The target was 5-carboxymethyl-2-hydroxymuconate isomerase from Gammaproteobacteria.

Target sequence: MPHFIMEYSANLDDDLDIPSLFEKLNETAIATGVFPIGGIRTRAVRCEHFRVGEGDPENTFVHLTAKVGAGREPEVLKAASDKVFETFTEQLQPIFDRRYMSIGFEMIELHPERNYRKNNIHEKIAKMKNDA

Starting minibinder sequence: PSLEEQLKAALKDVKKRKKEVRKKLKKKKGKKKSSPKLDTELNDIDEFIEIAEYNLEMLAKGEGEKEAKYFLAYYYSQ

Nothing was measured in a lab: the structures and the effect of every swap were all computed predictions.

The first design carried p.Glu67Gly in the binder's third helix, and the modelled interface improved. Glu67 had rested against target Gly33 and formed a salt bridge with target Lys83, whereas glycine only grazed target Thr32 and Gly33. Binder Tyr70 now reached target Val34, and binder Tyr74 hydrogen-bonded to the backbone of target Ala70. Removing the side chain may have let the helix settle more snugly. This became the working design.

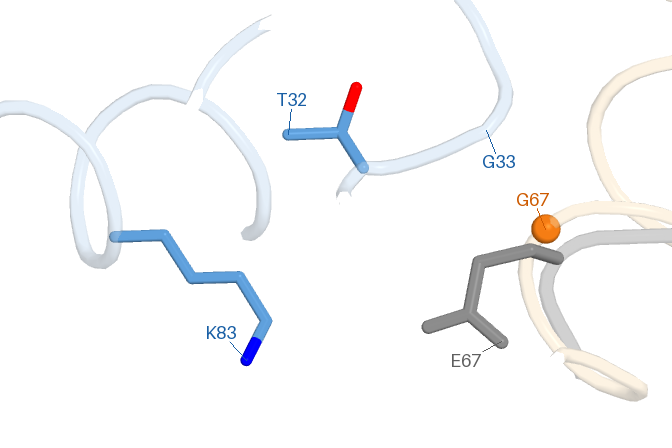
The p.Glu67Gly swap, with the old side chain in gray, the new residue in orange, and target Thr32, Gly33 and Lys83 in blue. Here and below, any dashes link polar atoms that lie close in one sampled model; only those that persist from model to model count as bonds in the text.

With p.Gly67Met + p.Ser77Leu, predicted binding was greatly reduced. Methionine leaned on target Thr32, while leucine, further along the third helix, only brushed target Glu73. Binder Asn55 lost its packing against target Gly33, as did binder Tyr70 against target Val34. Renewed bulk at position 67 may have been responsible, but neither swap was tested alone, and neither was kept.

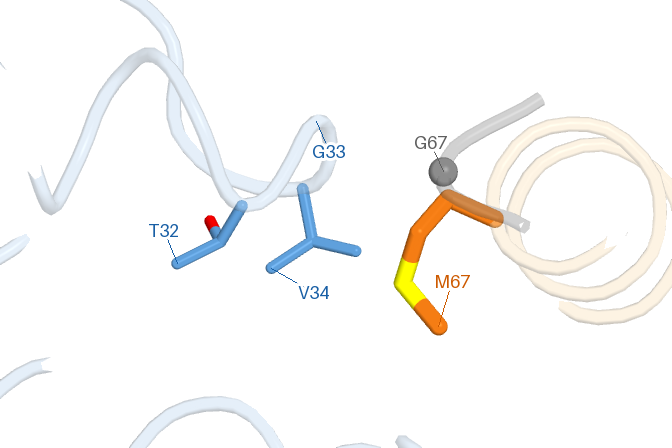
The p.Gly67Met swap beside target Thr32, Gly33 and Val34.

The second-helix pair p.Asp39Leu + p.Glu47Gly left predicted binding essentially unchanged. Leucine stayed against target Lys118 but could not form aspartate's salt bridge. Glu47 had hydrogen-bonded to the backbone of target Met1 and packed against target Met1, Pro36 and His122; glycine kept only faint contact with the latter two. The contacts did not explain why these losses cost so little, although binder Glu50 gained packing on target Ile37. The working design stayed as it was.

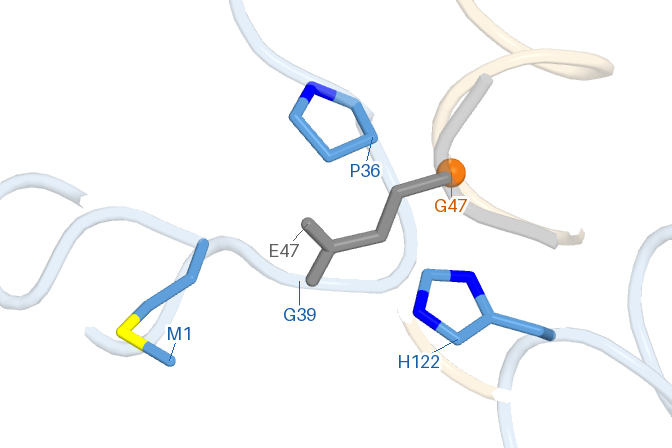
The p.Glu47Gly swap with target Met1, Pro36, Gly39 and His122.

Next, p.Glu50Met gave a poorer predicted binder. From the second helix, Glu50 had hydrogen-bonded to target His122 and to the backbone of target Ile37 and Gly38. Methionine packed more widely, against target Pro36, Gly38, His122 and Ile125, but made none of those bonds. A carboxylate is a good partner for exposed backbone NH groups, and extra hydrophobic contact apparently could not replace it. Glutamate was retained.

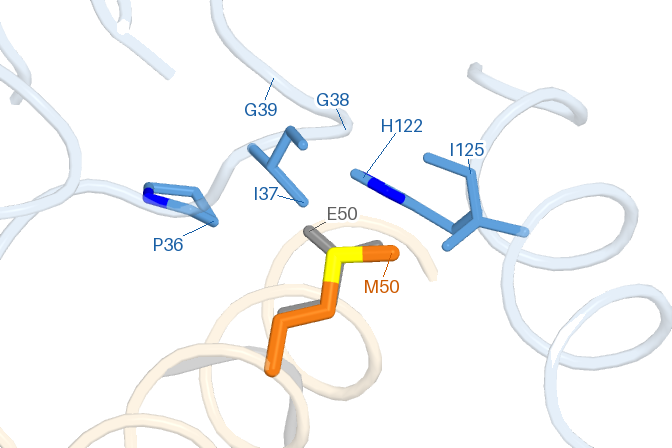
The p.Glu50Met swap among target Pro36, Ile37, Gly38, His122 and Ile125.

After p.Asp39Glu, the modelled interface held about steady. The longer acid preserved both the packing and the salt bridge with target Lys118, though binder Glu47 stopped packing against target Met1. Lysine is long and flexible, so it could probably accommodate either acid. The working design kept aspartate.

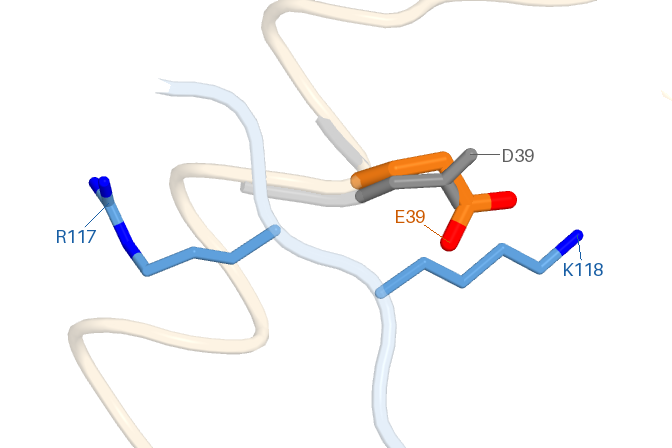
The p.Asp39Glu swap next to target Arg117 and Lys118.

The swap p.Tyr54Met, later in the second helix, reduced predicted binding and was dropped. Tyrosine had covered target Ile30 and Gly33, while methionine reached only Ile30. Binder Asn55 also lost its packing on target Gly33, and binder Tyr74 its bond to target Ala70. Glycine leaves the backbone exposed, and a broad, flat ring probably covered that surface better than a thin, flexible chain.

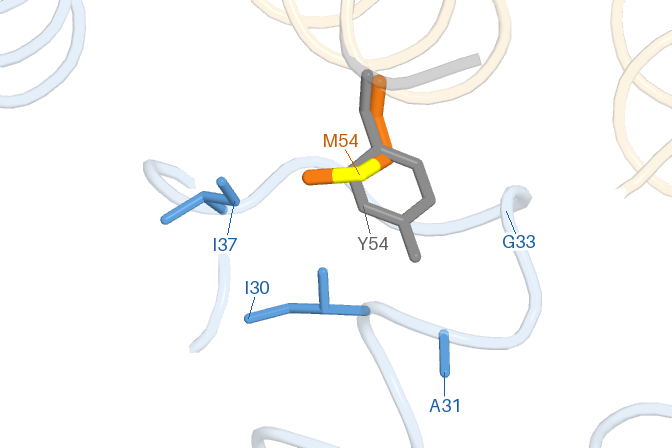
The p.Tyr54Met swap with target Ile30, Ala31, Gly33 and Ile37.

When p.Glu47Gln + p.Gly67Ser was tried, the modelled interface deteriorated sharply. Glutamine kept the bond to the target's Met1 backbone and the contact with Pro36, but no longer packed against Met1 or His122. Serine skimmed the target much as glycine had, yet the contacts that binder Tyr70 and Tyr74 had gained with Gly67 disappeared. Even a small side chain may have disturbed the third helix, though the two effects could not be separated. Both swaps were discarded.

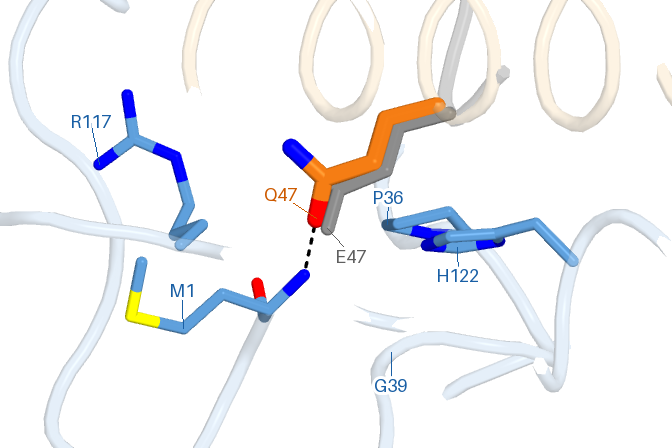
The p.Glu47Gln swap near target Met1, Pro36, Arg117 and His122.

The design with p.Glu50Asp was a poorer predicted binder. Aspartate still touched target Pro36 and bonded to the backbone of target Ile37 and Gly38, but, being one carbon shorter, it lost both the packing and the hydrogen bond with target His122. Methionine had lost that bond too, suggesting that glutamate's value lay in bonding to backbone and histidine at once. Glu50 stayed.

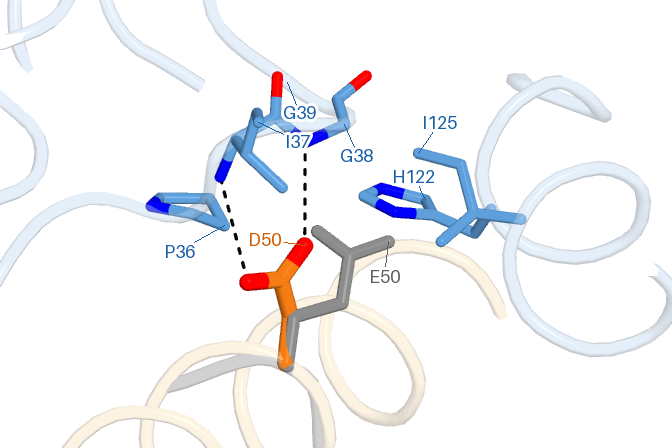
The p.Glu50Asp swap among target Pro36, Ile37, Gly38 and His122.

Combining p.Asp44Gly + p.Glu47Ala reduced predicted binding severely. Asp44 had formed a salt bridge with target Arg117, and Glu47 had bonded to target Met1, but the variant could not be placed reliably, so its contacts were unknown. Since an earlier design had tolerated losing the Glu47 side chain, suspicion fell on the missing Asp44 or on glycine loosening the helix there, without proof of either. The pair was rejected.

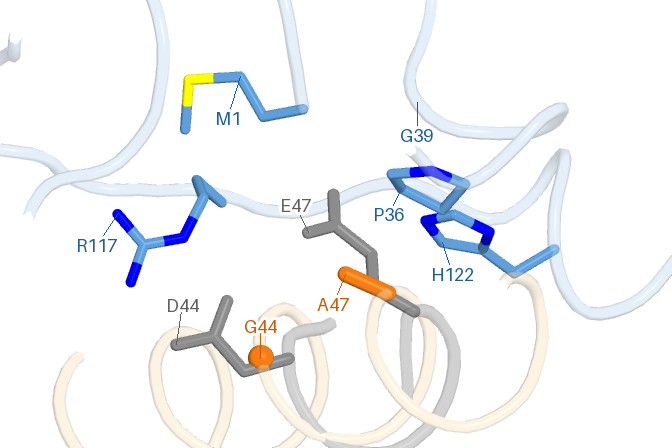
The p.Asp44Gly + p.Glu47Ala variant laid onto the working design's pose, with target Met1, Pro36, Arg117 and His122.

With p.Ile51Phe + p.Glu53Tyr, both in the second helix, the modelled interface deteriorated. Phenylalanine kept isoleucine's contacts with the target's hydrophobic Val34, Phe35 and Pro36 and added Gly33. Tyrosine traded a salt bridge with target Lys129 for packing on target Ala126 and Asn130. Meanwhile binder Asn43 and Asp46 lost contacts with target His122, so the larger rings may have shifted the helix. Neither was carried forward.

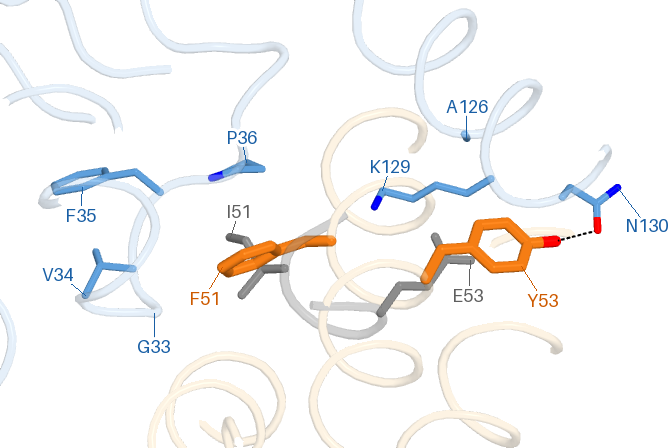
The p.Ile51Phe + p.Glu53Tyr swaps with target Gly33 to Pro36, Ala126, Lys129 and Asn130.

The pair p.Thr40Trp + p.Glu47Gln produced a far poorer predicted binder and was set aside. Thr40, in the second helix, had lain against target Arg117 and hydrogen-bonded to its backbone, partly through its own backbone. Such a close approach may leave little room for tryptophan. However, the variant had no dependable placement, and the swap at Glu47, beside target Met1, could also have contributed.

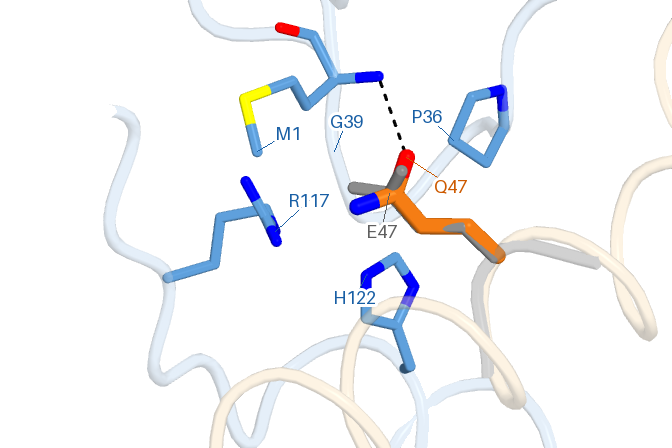
The p.Glu47Gln swap with target Met1, Pro36, Gly39, Arg117 and His122.

On its own, p.Asn43Gln reduced predicted binding. Both amides reached from the second helix to pack against target Arg117, but asparagine had hydrogen-bonded to target His122, while glutamine bonded instead to the backbone of target Lys118 and Asn119. As at position 50, new contacts seemed not to make up for a lost bond to that histidine. Asparagine remained in the working design.

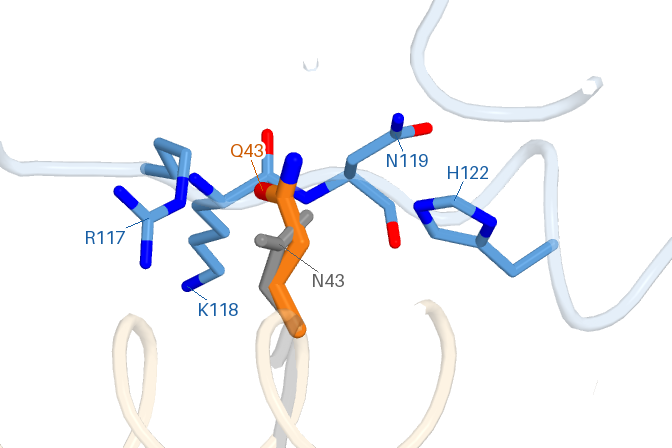
The p.Asn43Gln swap beside target Arg117, Lys118, Asn119 and His122.

Following p.Glu47Phe, the modelled interface deteriorated badly, and the swap was dropped. Glutamate had sat among target Met1, Pro36 and His122; with phenylalanine, no trustworthy bound arrangement emerged. Because glycine had been tolerated here alongside Leu39, a bulky ring crowding the site was a likelier explanation than loss of charge alone.

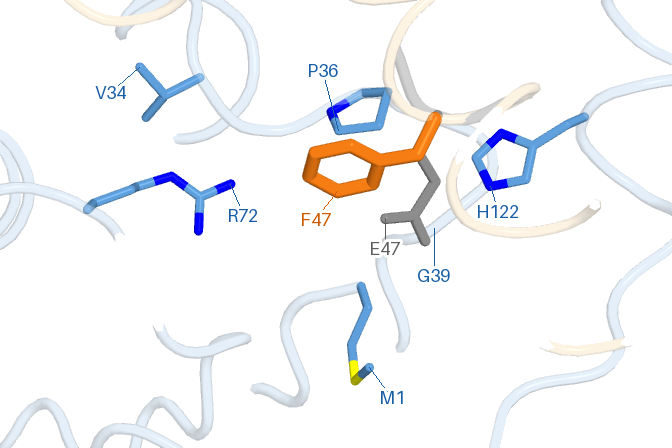
The p.Glu47Phe swap with target Met1, Val34, Pro36, Arg72 and His122.

The design carrying p.Glu47Trp + p.Ile51Ser was a much poorer predicted binder. Its position on the target was too uncertain for contacts to be read. It put a still larger ring where glutamate had met target Met1, and a small polar group where isoleucine had covered target Val34, Phe35 and Pro36. Either could have done the damage, and the working design took neither.

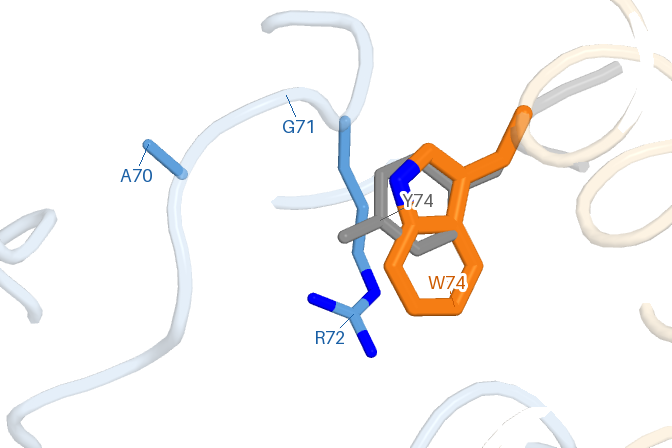
The p.Glu47Trp + p.Ile51Ser swaps near target Met1, Gly33, Val34, Pro36 and His122.

For p.Thr40Trp + p.Tyr74Trp, predicted binding was strongly reduced. Trp40 lay against target Tyr116 and Arg117 but lacked threonine's bonds to the target backbone. Likewise, Trp74 stayed against target Gly71 and Arg72 but lacked tyrosine's bond to target Ala70. Binder Pro36 also came away from target Tyr116, and binder Asn43 lost its bond to target His122. Bulk appeared a poor substitute for these hydrogen bonds, and both swaps were discarded.

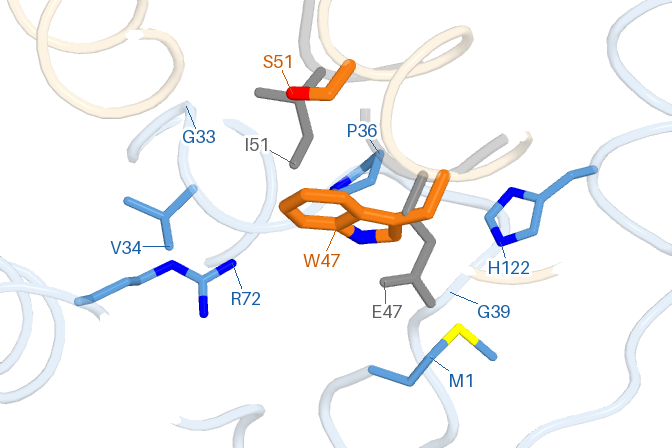
The p.Tyr74Trp swap beside target Ala70, Gly71 and Arg72.

With p.Asp39Asn + p.Tyr74Glu, the modelled interface deteriorated greatly. Asparagine still touched target Lys118, without the salt bridge. Glu74 paired with target Arg72 but gave up tyrosine's packing and backbone bond on that loop, while binder Tyr70 left target Val34 and picked up target Glu75 and Ala79. An uncharged residue at position 39 had been tolerated before, which made the lost tyrosine the likelier cause. The working design was not altered.

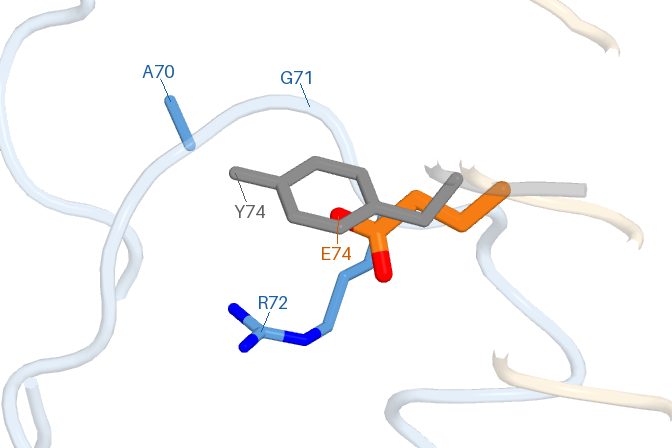
The p.Tyr74Glu swap beside target Ala70, Gly71 and Arg72.

In the third helix, p.Tyr70Asn + p.Tyr76His improved predicted binding. Asparagine kept tyrosine's contact with target Val76 but not with target Val34, and binder position 76 had no consistent target contact before or after. Binder Glu50 gained packing on target Ile125, while binder Glu53 lost its salt bridge to target Lys129 and binder Tyr74 its bond to target Ala70. These contacts did not explain the gain. Both swaps entered the working design.

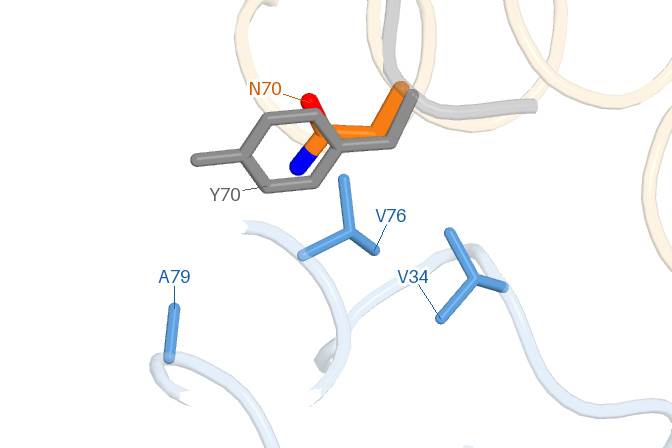
The p.Tyr70Asn swap with target Val34, Val76 and Ala79.

Adding p.Ile51Met + p.Leu59Val in the second helix gave a better predicted binder. Methionine covered target Val34, Phe35 and Pro36 as isoleucine had, and neither residue at position 59 made lasting contact with the target. Binder Glu53 took over the salt bridge to target Lys129 from binder Glu57, and binder Ser77 bonded to the backbone of target Gly71. Flexible methionine may have fitted the hydrophobic patch more comfortably, but its share of the gain was not isolated. Both swaps were kept.

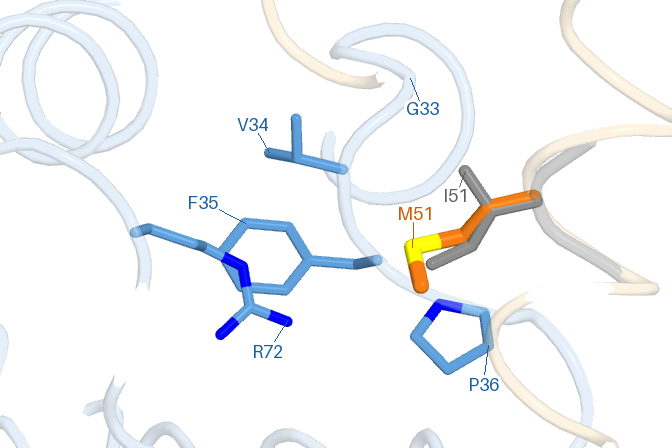
The p.Ile51Met swap with target Gly33, Val34, Phe35, Pro36 and Arg72.

The best design overall therefore carried p.Ile51Met + p.Leu59Val + p.Glu67Gly + p.Tyr70Asn + p.Tyr76His. It was a far better predicted binder than the starting design, with a confidently modelled interface.

Final sequence: PSLEEQLKAALKDVKKRKKEVRKKLKKKKGKKKSSPKLDTELNDIDEFIEMAEYNLEMVAKGEGEKGAKNFLAYYHSQ

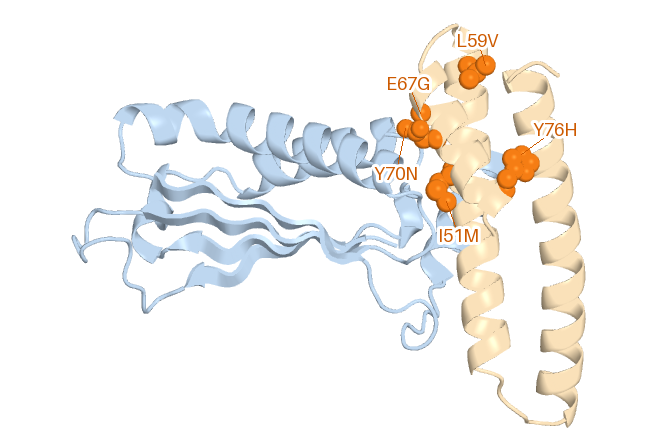
The whole final complex, with the target in pale blue, the binder in pale orange and the side chains that differ from the start as orange spheres.

Against this target, the predictions favored a second helix with polar side chains of well-matched length: binder Asn43 and Glu50 bonding to target His122, with Glu50 also reaching the target backbone at Gly38. Binder Thr40 and Asp44 held target Arg117, though they were changed only in paired swaps. Alongside these, the predictions favored methionine or isoleucine at binder position 51, over target Val34 to Pro36, and tyrosine at 54, over target Ile30 and Gly33. In the third helix they favored glycine at 67 and, on evidence from pairs, Tyr74 against target Gly71 and Arg72, plus binder Asn70 together with His76.

Binder position 39 appeared forgiving, and position 47 tolerated glycine in one pairing, although every other design that replaced Glu47 fared far worse. The predictions argued against aromatic bulk at 47 and probably at 40, against restoring a side chain at 67, and against trading hydrogen bonds to target His122 for contacts elsewhere.